The target was bS6, a protein of the small ribosomal subunit, from Xanthomonadaceae. Its binding site lay across a β-sheet, an adjoining helix and nearby loops, and the binder was a nanobody.

Target sequence: MRHYEVVFLVHPDQSEQVPAMIERYKALVENGGGKIHRLEDWGRRQLAYPINNLVKAHYALMNIEAEQSVLNELVEAFRFNDAVLRHLEIRRDGPETEQSLIMKNKDEKGDKPERSDRRRRDDESDSAVGTADSDAAEAA

Starting nanobody: QVQLVESGGALVQPGGSLRLSCAASGFQEATRILRWYRQAPGKEREWVAGMDSTDRKASYEDSVKGRFTISRDDARNTVYLQMNSLKPEDTAVYYCNVYFHITYWGQGTQVTVSS

Folding the sequences together gives this model.
Amino acid sequence: MRHYEVVFLVHPDQSEQVPAMIERYKALVENGGGKIHRLEDWGRRQLAYPINNLVKAHYALMNIEAEQSVLNELVEAFRFNDAVLRHLEIRRDGPETEQSLIMKNKDEKGDKPERSDRRRRDDESDSAVGTADSDAAEAA
Amino acid sequence: QVQLVESGGALVQPGGSLRLSCAASGFQEATRILRWYRQAPGKEREWVAGMDSTDRKASYEDSVKGRFTISRDDARNTVYLQMNSLKPEDTAVYYCNVYFHITYWGQGTQVTVSS
Repeated sequence: MRHYEVVFLVHPDQSEQVPAMIERYKALVENGGGKIHRLEDWGRRQLAYPINNLVKAHYALMNIEAEQSVLNELVEAFRFNDAVLRHLEIRRDGPETEQSLIMKNKDEKGDKPERSDRRRRDDESDSAVGTADSDAAEAA
Repeated sequence: QVQLVESGGALVQPGGSLRLSCAASGFQEATRILRWYRQAPGKEREWVAGMDSTDRKASYEDSVKGRFTISRDDARNTVYLQMNSLKPEDTAVYYCNVYFHITYWGQGTQVTVSS
């Protein structure tokens, strides 16, 4: 059993389906003998970079403890779901149960980002957001 | 636990070629969202190349189009940047990056194009 942080992004037009997706993916993990240590629905958020002319997506977070085979099934389920735009799975050292900073900010005052990072002292986040249309393709 | 490691940076003459690698550990299947940036001395970090997981097309900053080619090896969780026809203005530290819900950067690899 290993610990993973799983984040997936859902097309904003399918935002109403996300609670059902979360329940299906939770069941997939639990039926495979895994455990969910943290589960957060981050709602629609501005994308870190544009995807197919979209600027927002619905983000969801799952911290799981599972066998690699269960993680592979989950990843395959993401791949076959056309509504899932992106997903990322990160190995962790242990369970993560505390509310994420993203979720804490959402609960306190909603989704109210700054106007522009260029006018702030920390300009590096602007360069990270300024990636081209990221229709990166696999070569060959 | 998570780690992005760039390699392949070197000193080359103008017109030369290099192949950079970015190996991702602690990420499952990160090659679809890895991107290349560079930072020249005294300049801000700039995007160079990226891939999009949905249509498999690579995109490039205008000054490197036709000279640089991004590719990936999913089995090794590794992304490559083939750099041809190198120019002195390509001199920079090259970074790979995952920018998703939070930002992960590698340590960078130095590319120097000089005679």

On the target, the sheet offered hydrophobic side chains (Val7, Leu9, Trp42, Leu88, Ile90) among charged ones (Glu5, Arg86, Glu89). The helix carried Leu71 and Arg79, and a loop supplied Ala48 and Tyr49. Residues are numbered sequentially along each chain, not by an antibody scheme. Nothing here was measured: every structure and every effect on binding was predicted.

The first mutant carried Ser53Ile in CDR2, where the serine grazed the target's Arg86. The predicted effect on binding was strongly unfavorable, and no reliable pose emerged. So light a contact does not explain the loss, though a rigid, branched hydrophobe may have suited this polar spot poorly.

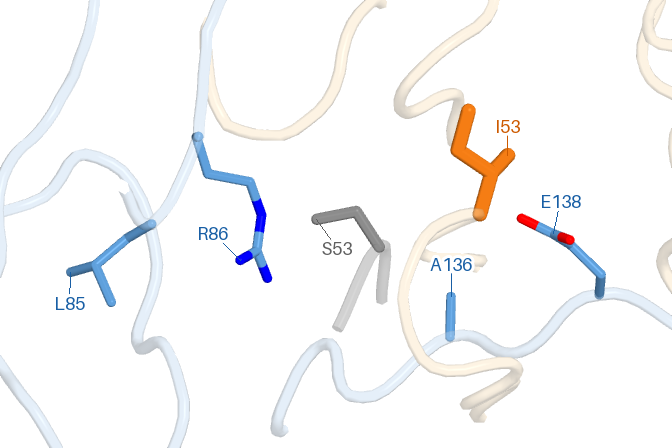
Ser53Ile laid onto the earlier pose near the target's Leu85 and Arg86, with the old side chain gray, the new one orange and target residues blue. Only one of the repeated predictions is pictured each time, with dashes for its possible hydrogen bonds; the text counts only contacts that most of the models share.

Gly26Arg in CDR1 came paired with Asp52Gly in CDR2. Gly26 made a backbone hydrogen bond with the target's Arg91, and Asp52 formed a salt bridge with its Arg86. The binder's modelled hold loosened greatly, leaving its placement uncertain. Losing the bridge or bringing a positive charge near Arg91 could each have been responsible.

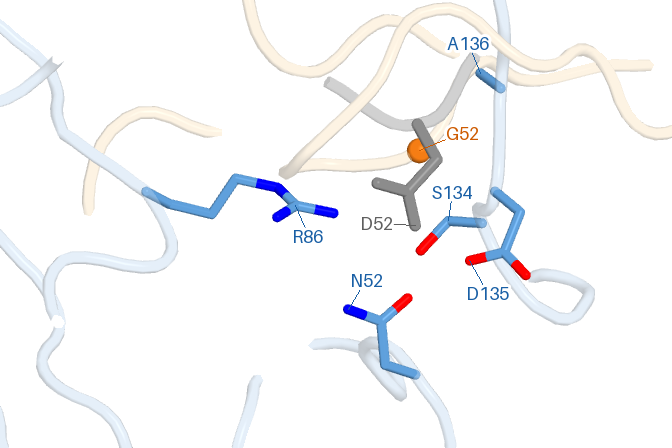
Asp52Gly laid onto the earlier pose, with the target's Asn52 and Arg86.

Next came Met51Tyr in CDR2 and His101Leu in CDR3. Met51 only brushed the target's Ala136, while His101 hydrogen-bonded to its Glu5 and rested against Val7 and Trp42. Predicted binding was severely impaired, with no dependable pose. Leucine cannot replace that hydrogen bond, but the bulkier tyrosine may also have contributed.

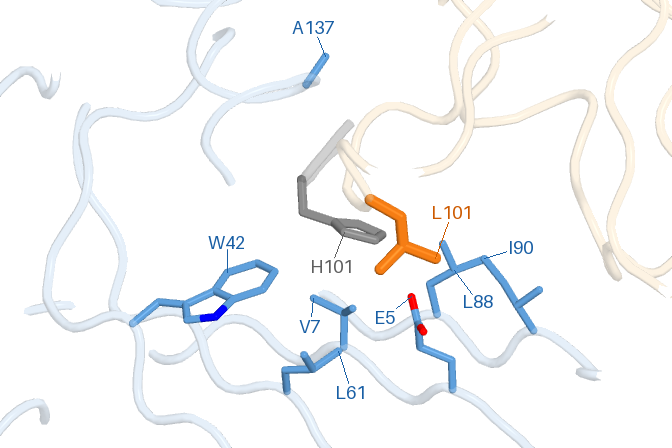
His101Leu with the target's Glu5, Val7 and Trp42.

Arg35Trp and Phe100Tyr altered a CDR1 arginine lying against the target's Tyr49 and a CDR3 ring nestled among its Val7, Leu9, Arg86, His87 and Leu88. Computed binding worsened, and the complex could not be modelled with confidence. Burying a hydroxyl in a largely hydrophobic patch may have been costly, although the tryptophan's share was unknown.

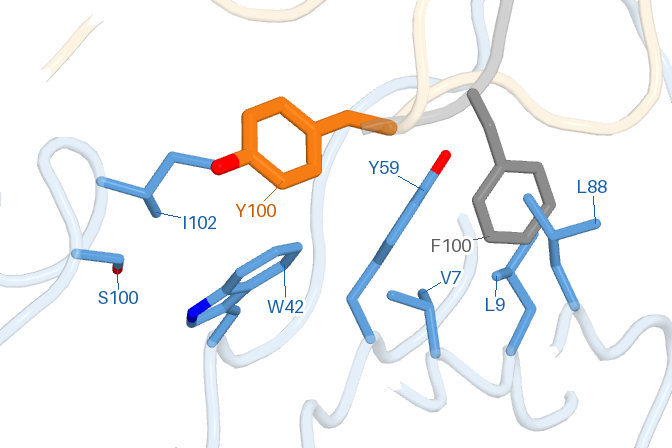
Phe100Tyr with the target's Val7, Leu9 and Leu88.

Ala30Arg in CDR1 and Arg56Gly in CDR2 replaced two residues with no lasting target contact. Relative to the best design so far, still the starting one, predicted binding deteriorated sharply and no clear pose remained. The contacts offered no explanation.

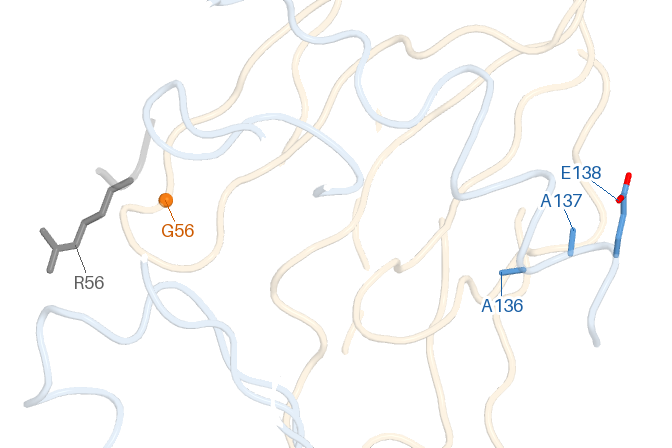
Arg56Gly with the target's Ala136, Ala137 and Glu138.

Ile33Leu changed a CDR1 side chain that leaned on the target's Leu88. The predicted effect was roughly neutral. The pose shifted, but leucine still met Leu88, suggesting that either of these similarly sized hydrophobes could serve. The mutation was not kept.

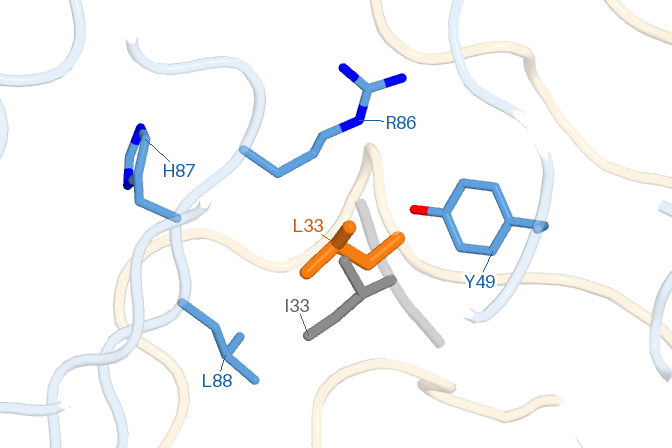
Ile33Leu with the target's Tyr49 and Leu88.

Asp52Ala was combined with Val98Ser in CDR3. The aspartate paired with the target's Arg86, and the valine lightly touched its Leu88. The expected hold became much weaker, and no trustworthy pose was found. Once more the salt bridge had been removed alongside another change, so neither could be singled out.

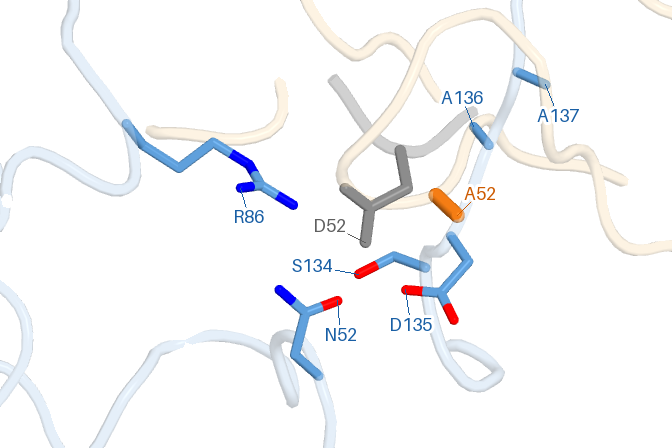
Asp52Ala laid onto the earlier pose, with the target's Asn52 and Arg86.

Ser53Val returned to the serine at the fringe of the target's Arg86. Modelled binding was badly impaired, without a settled pose. Valine, like isoleucine, is nonpolar and branches next to the backbone, so either property may have disturbed this part of CDR2.

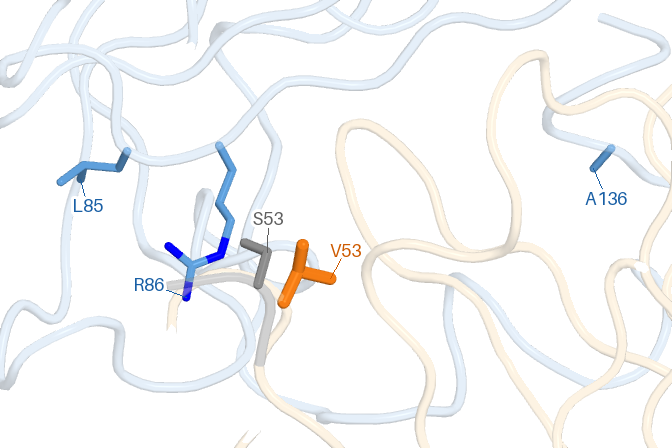
Ser53Val with the target's Leu85 and Arg86.

Phe100Tyr was then tried with Tyr104Phe, also in CDR3. Phe100 covered the target's patch around Val7 and Leu88, and Tyr104 lay against its Ile90. Predicted binding worsened greatly, and the placement was unreliable. One ring gained a hydroxyl and the other lost one. Both mutants containing Tyr100 had now lost ground, which cast suspicion on it without isolating it.

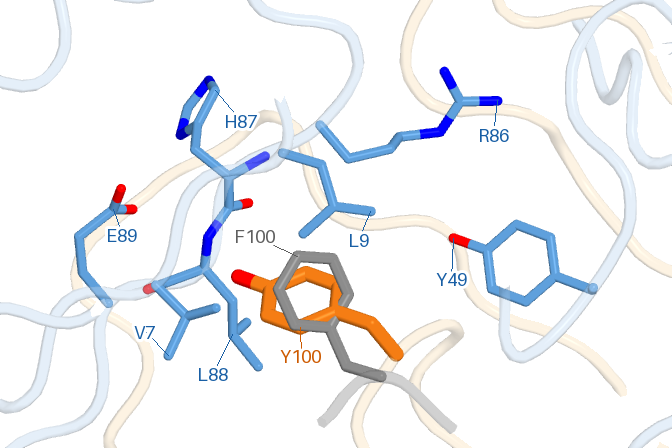
Phe100Tyr laid onto the earlier pose, with the target's Val7, Leu9 and Leu88.

Ile33Leu and Tyr104Thr together changed the binder's contacts with the target's Leu88 and Ile90, respectively. Against the best design so far, computed binding fell steeply, with no convincing pose. Since Ile33Leu alone had been neutral, threonine was the likelier cause, perhaps being too short to cover Ile90.

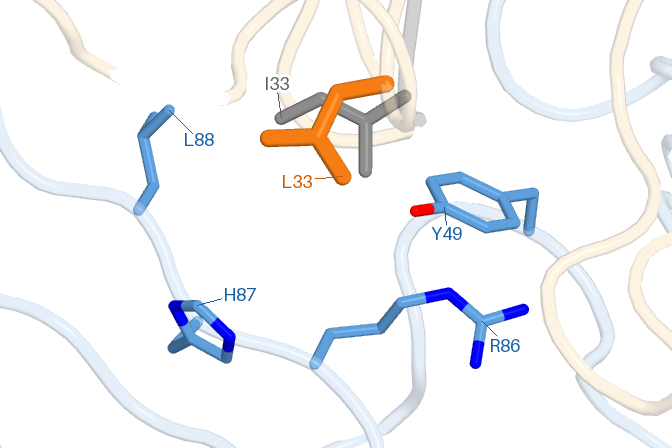
Ile33Leu laid onto the earlier pose, with the target's Tyr49 and Leu88.

Another mutant joined Phe27Ile in CDR1 to Ser53Ile. Phe27 spanned the target's Leu88 and Ile90, while Ser53 skimmed its Arg86. The predicted effect was unfavorable, and the pose was uncertain. Ser53Ile had done worse by itself, so this result said little about the need for a ring at position 27.

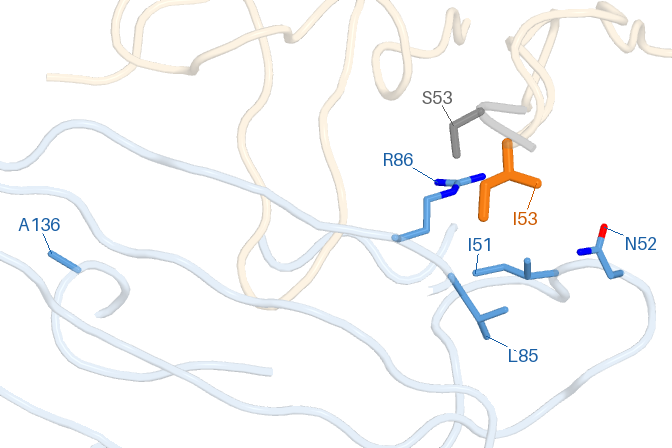
Ser53Ile with the target's Leu85 and Arg86.

Ile33Asn and Tyr104Asn put amides in place of the side chains resting on the target's Leu88 and Ile90. The modelled hold loosened drastically, and no credible pose formed. Small polar groups probably made poor partners for these hydrophobic residues, though the two effects could not be separated.

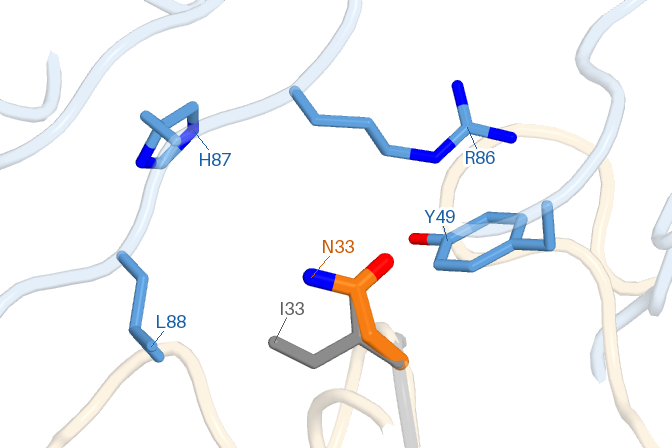
Ile33Asn laid onto the earlier pose, with the target's Tyr49 and Leu88.

Asp52Asn changed only the binder's salt-bridge partner for the target's Arg86. Predicted binding was heavily impaired, with no reliable placement. Asparagine keeps nearly the shape of aspartate but lacks its charge, so the charge appeared essential. That reading also fitted the mutants with glycine and alanine here.

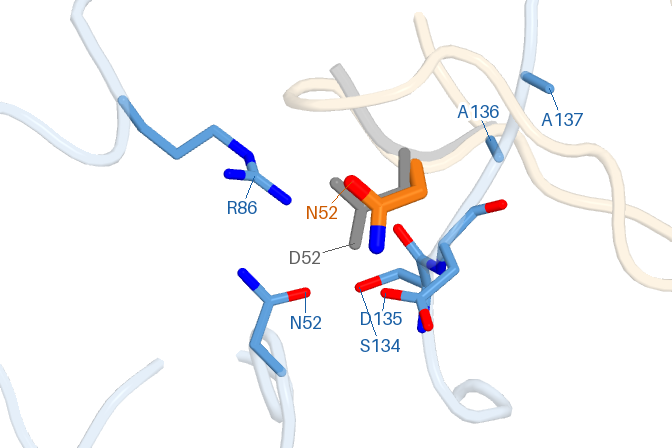
Asp52Asn laid onto the earlier pose, with the target's Asn52 and Arg86.

Gln28Tyr in CDR1 was tested with Ser53Gln. Gln28 touched the target's Tyr4, Leu71 and Glu89, hydrogen-bonded to Gln68, and made a backbone hydrogen bond with Glu89. Ser53 had only its faint contact with Arg86. Computed binding improved greatly, and this mutant became the best design so far.

In a shifted pose, Tyr28 kept the backbone bond and lay against the target's Leu71, Asn72, Val75 and Glu89, now hydrogen-bonding to Asn72. Gln53 reached the target's Arg86 and His87 and bonded to the His87 backbone, while the binder's Val98 settled against Leu88. The ring plausibly covered the helix better, and glutamine offered a flexible polar reach that isoleucine and valine lacked. Neither mutation could be credited alone.

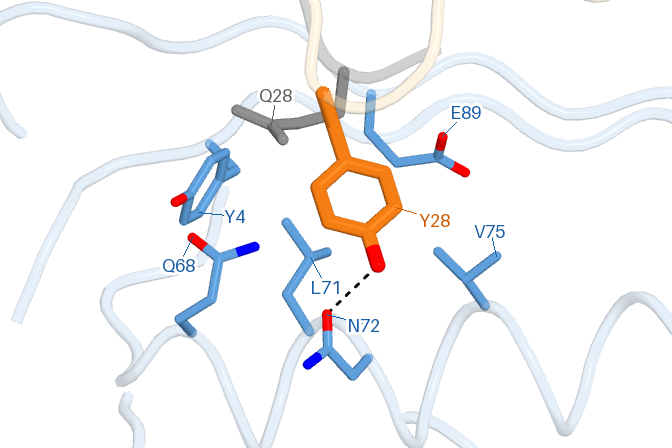
Gln28Tyr with the target's Leu71, Asn72, Val75 and Glu89.

Thr54Val in CDR2 and Tyr99Glu in CDR3 were added to that design. Thr54 brushed the target's Leu85 and Arg86, and Tyr99 rested on its Ala48. Relative to the best design so far, predicted binding improved, and both mutations were carried forward. Val54 only grazed Leu85, and Glu99 lay against the target's Tyr49. These modest contact changes did not explain the gain or show which mutation produced it.

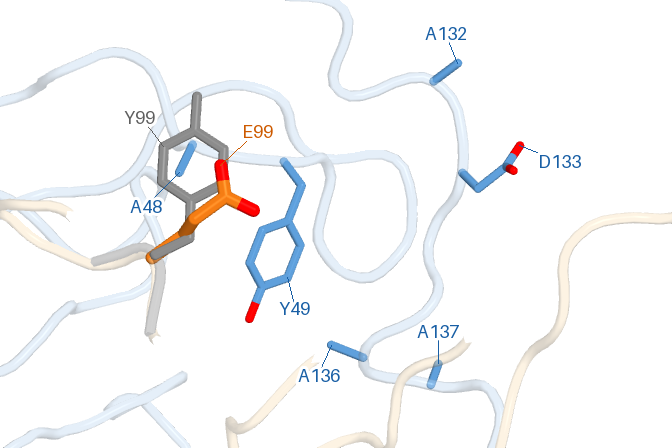
Tyr99Glu with the target's Ala48 and Tyr49.

Arg32Gly then removed a CDR1 arginine that sat close to the target's Arg79, another positive charge. The predicted effect was favorable, and the mutation was kept. Gly32 made only a glancing contact with the target's Tyr49, but the pose shifted. The binder's Thr31 gained a hydrogen bond to the His87 backbone and contact with Leu88, and its Ile33 met Tyr49. In exchange, Arg35 left Tyr49, and Gln53 lost both its Arg86 contact and its bond to His87. Relief of charge repulsion was a likely reason for the gain, perhaps helped by glycine's flexibility.

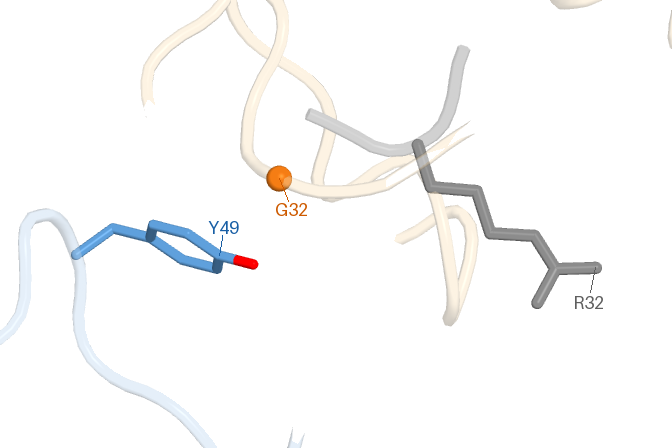
Arg32Gly with the target's Tyr49, the old binder laid onto the new pose.

This was the best design overall, carrying Gln28Tyr, Arg32Gly, Ser53Gln, Thr54Val and Tyr99Glu. It was predicted to bind far better than the starting nanobody, through a confidently modelled interface.

Final nanobody: QVQLVESGGALVQPGGSLRLSCAASGFYEATGILRWYRQAPGKEREWVAGMDQVDRKASYEDSVKGRFTISRDDARNTVYLQMNSLKPEDTAVYYCNVEFHITYWGQGTQVTVSS

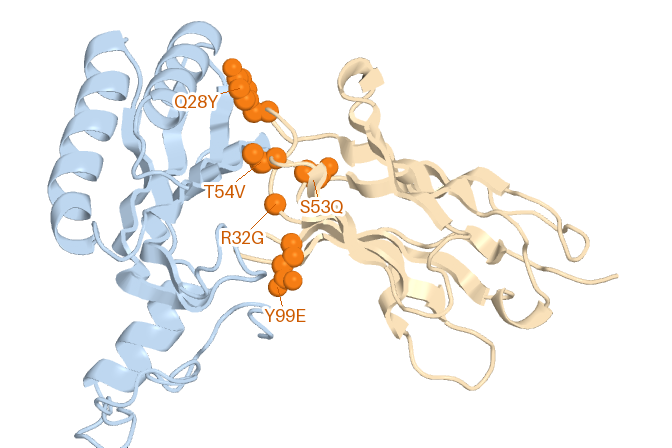
The final complex, with the target pale blue, the binder pale orange and the side chains that differ from the start as orange spheres.

For this target, the predictions favored a negative charge at binder position 52, facing Arg86, which the binder's Asp55 also bridged in the final model. They favored keeping hydrophobic cover on the sheet: Phe100 over Val7, Leu9 and Leu88, and Phe27 over Leu88 and Ile90. His101 combined packing with a hydrogen bond to Glu5, and Tyr104 seemed worth retaining, although these aromatic positions were only changed in pairs. In CDR1, the best model used backbone bonds from positions 26 and 28 to the target's Arg91 and Glu89, a tyrosine at 28 against the helix, and Glu29 paired with Arg79. Position 33 accepted isoleucine or leucine in the starting design.

The predictions argued against neutralizing Asp52, placing isoleucine or valine at 53, or keeping a positive charge at 32 beside the target's Arg79. More tentatively, they also disfavored adding a hydroxyl to Phe100 or replacing Tyr104 with a small polar residue.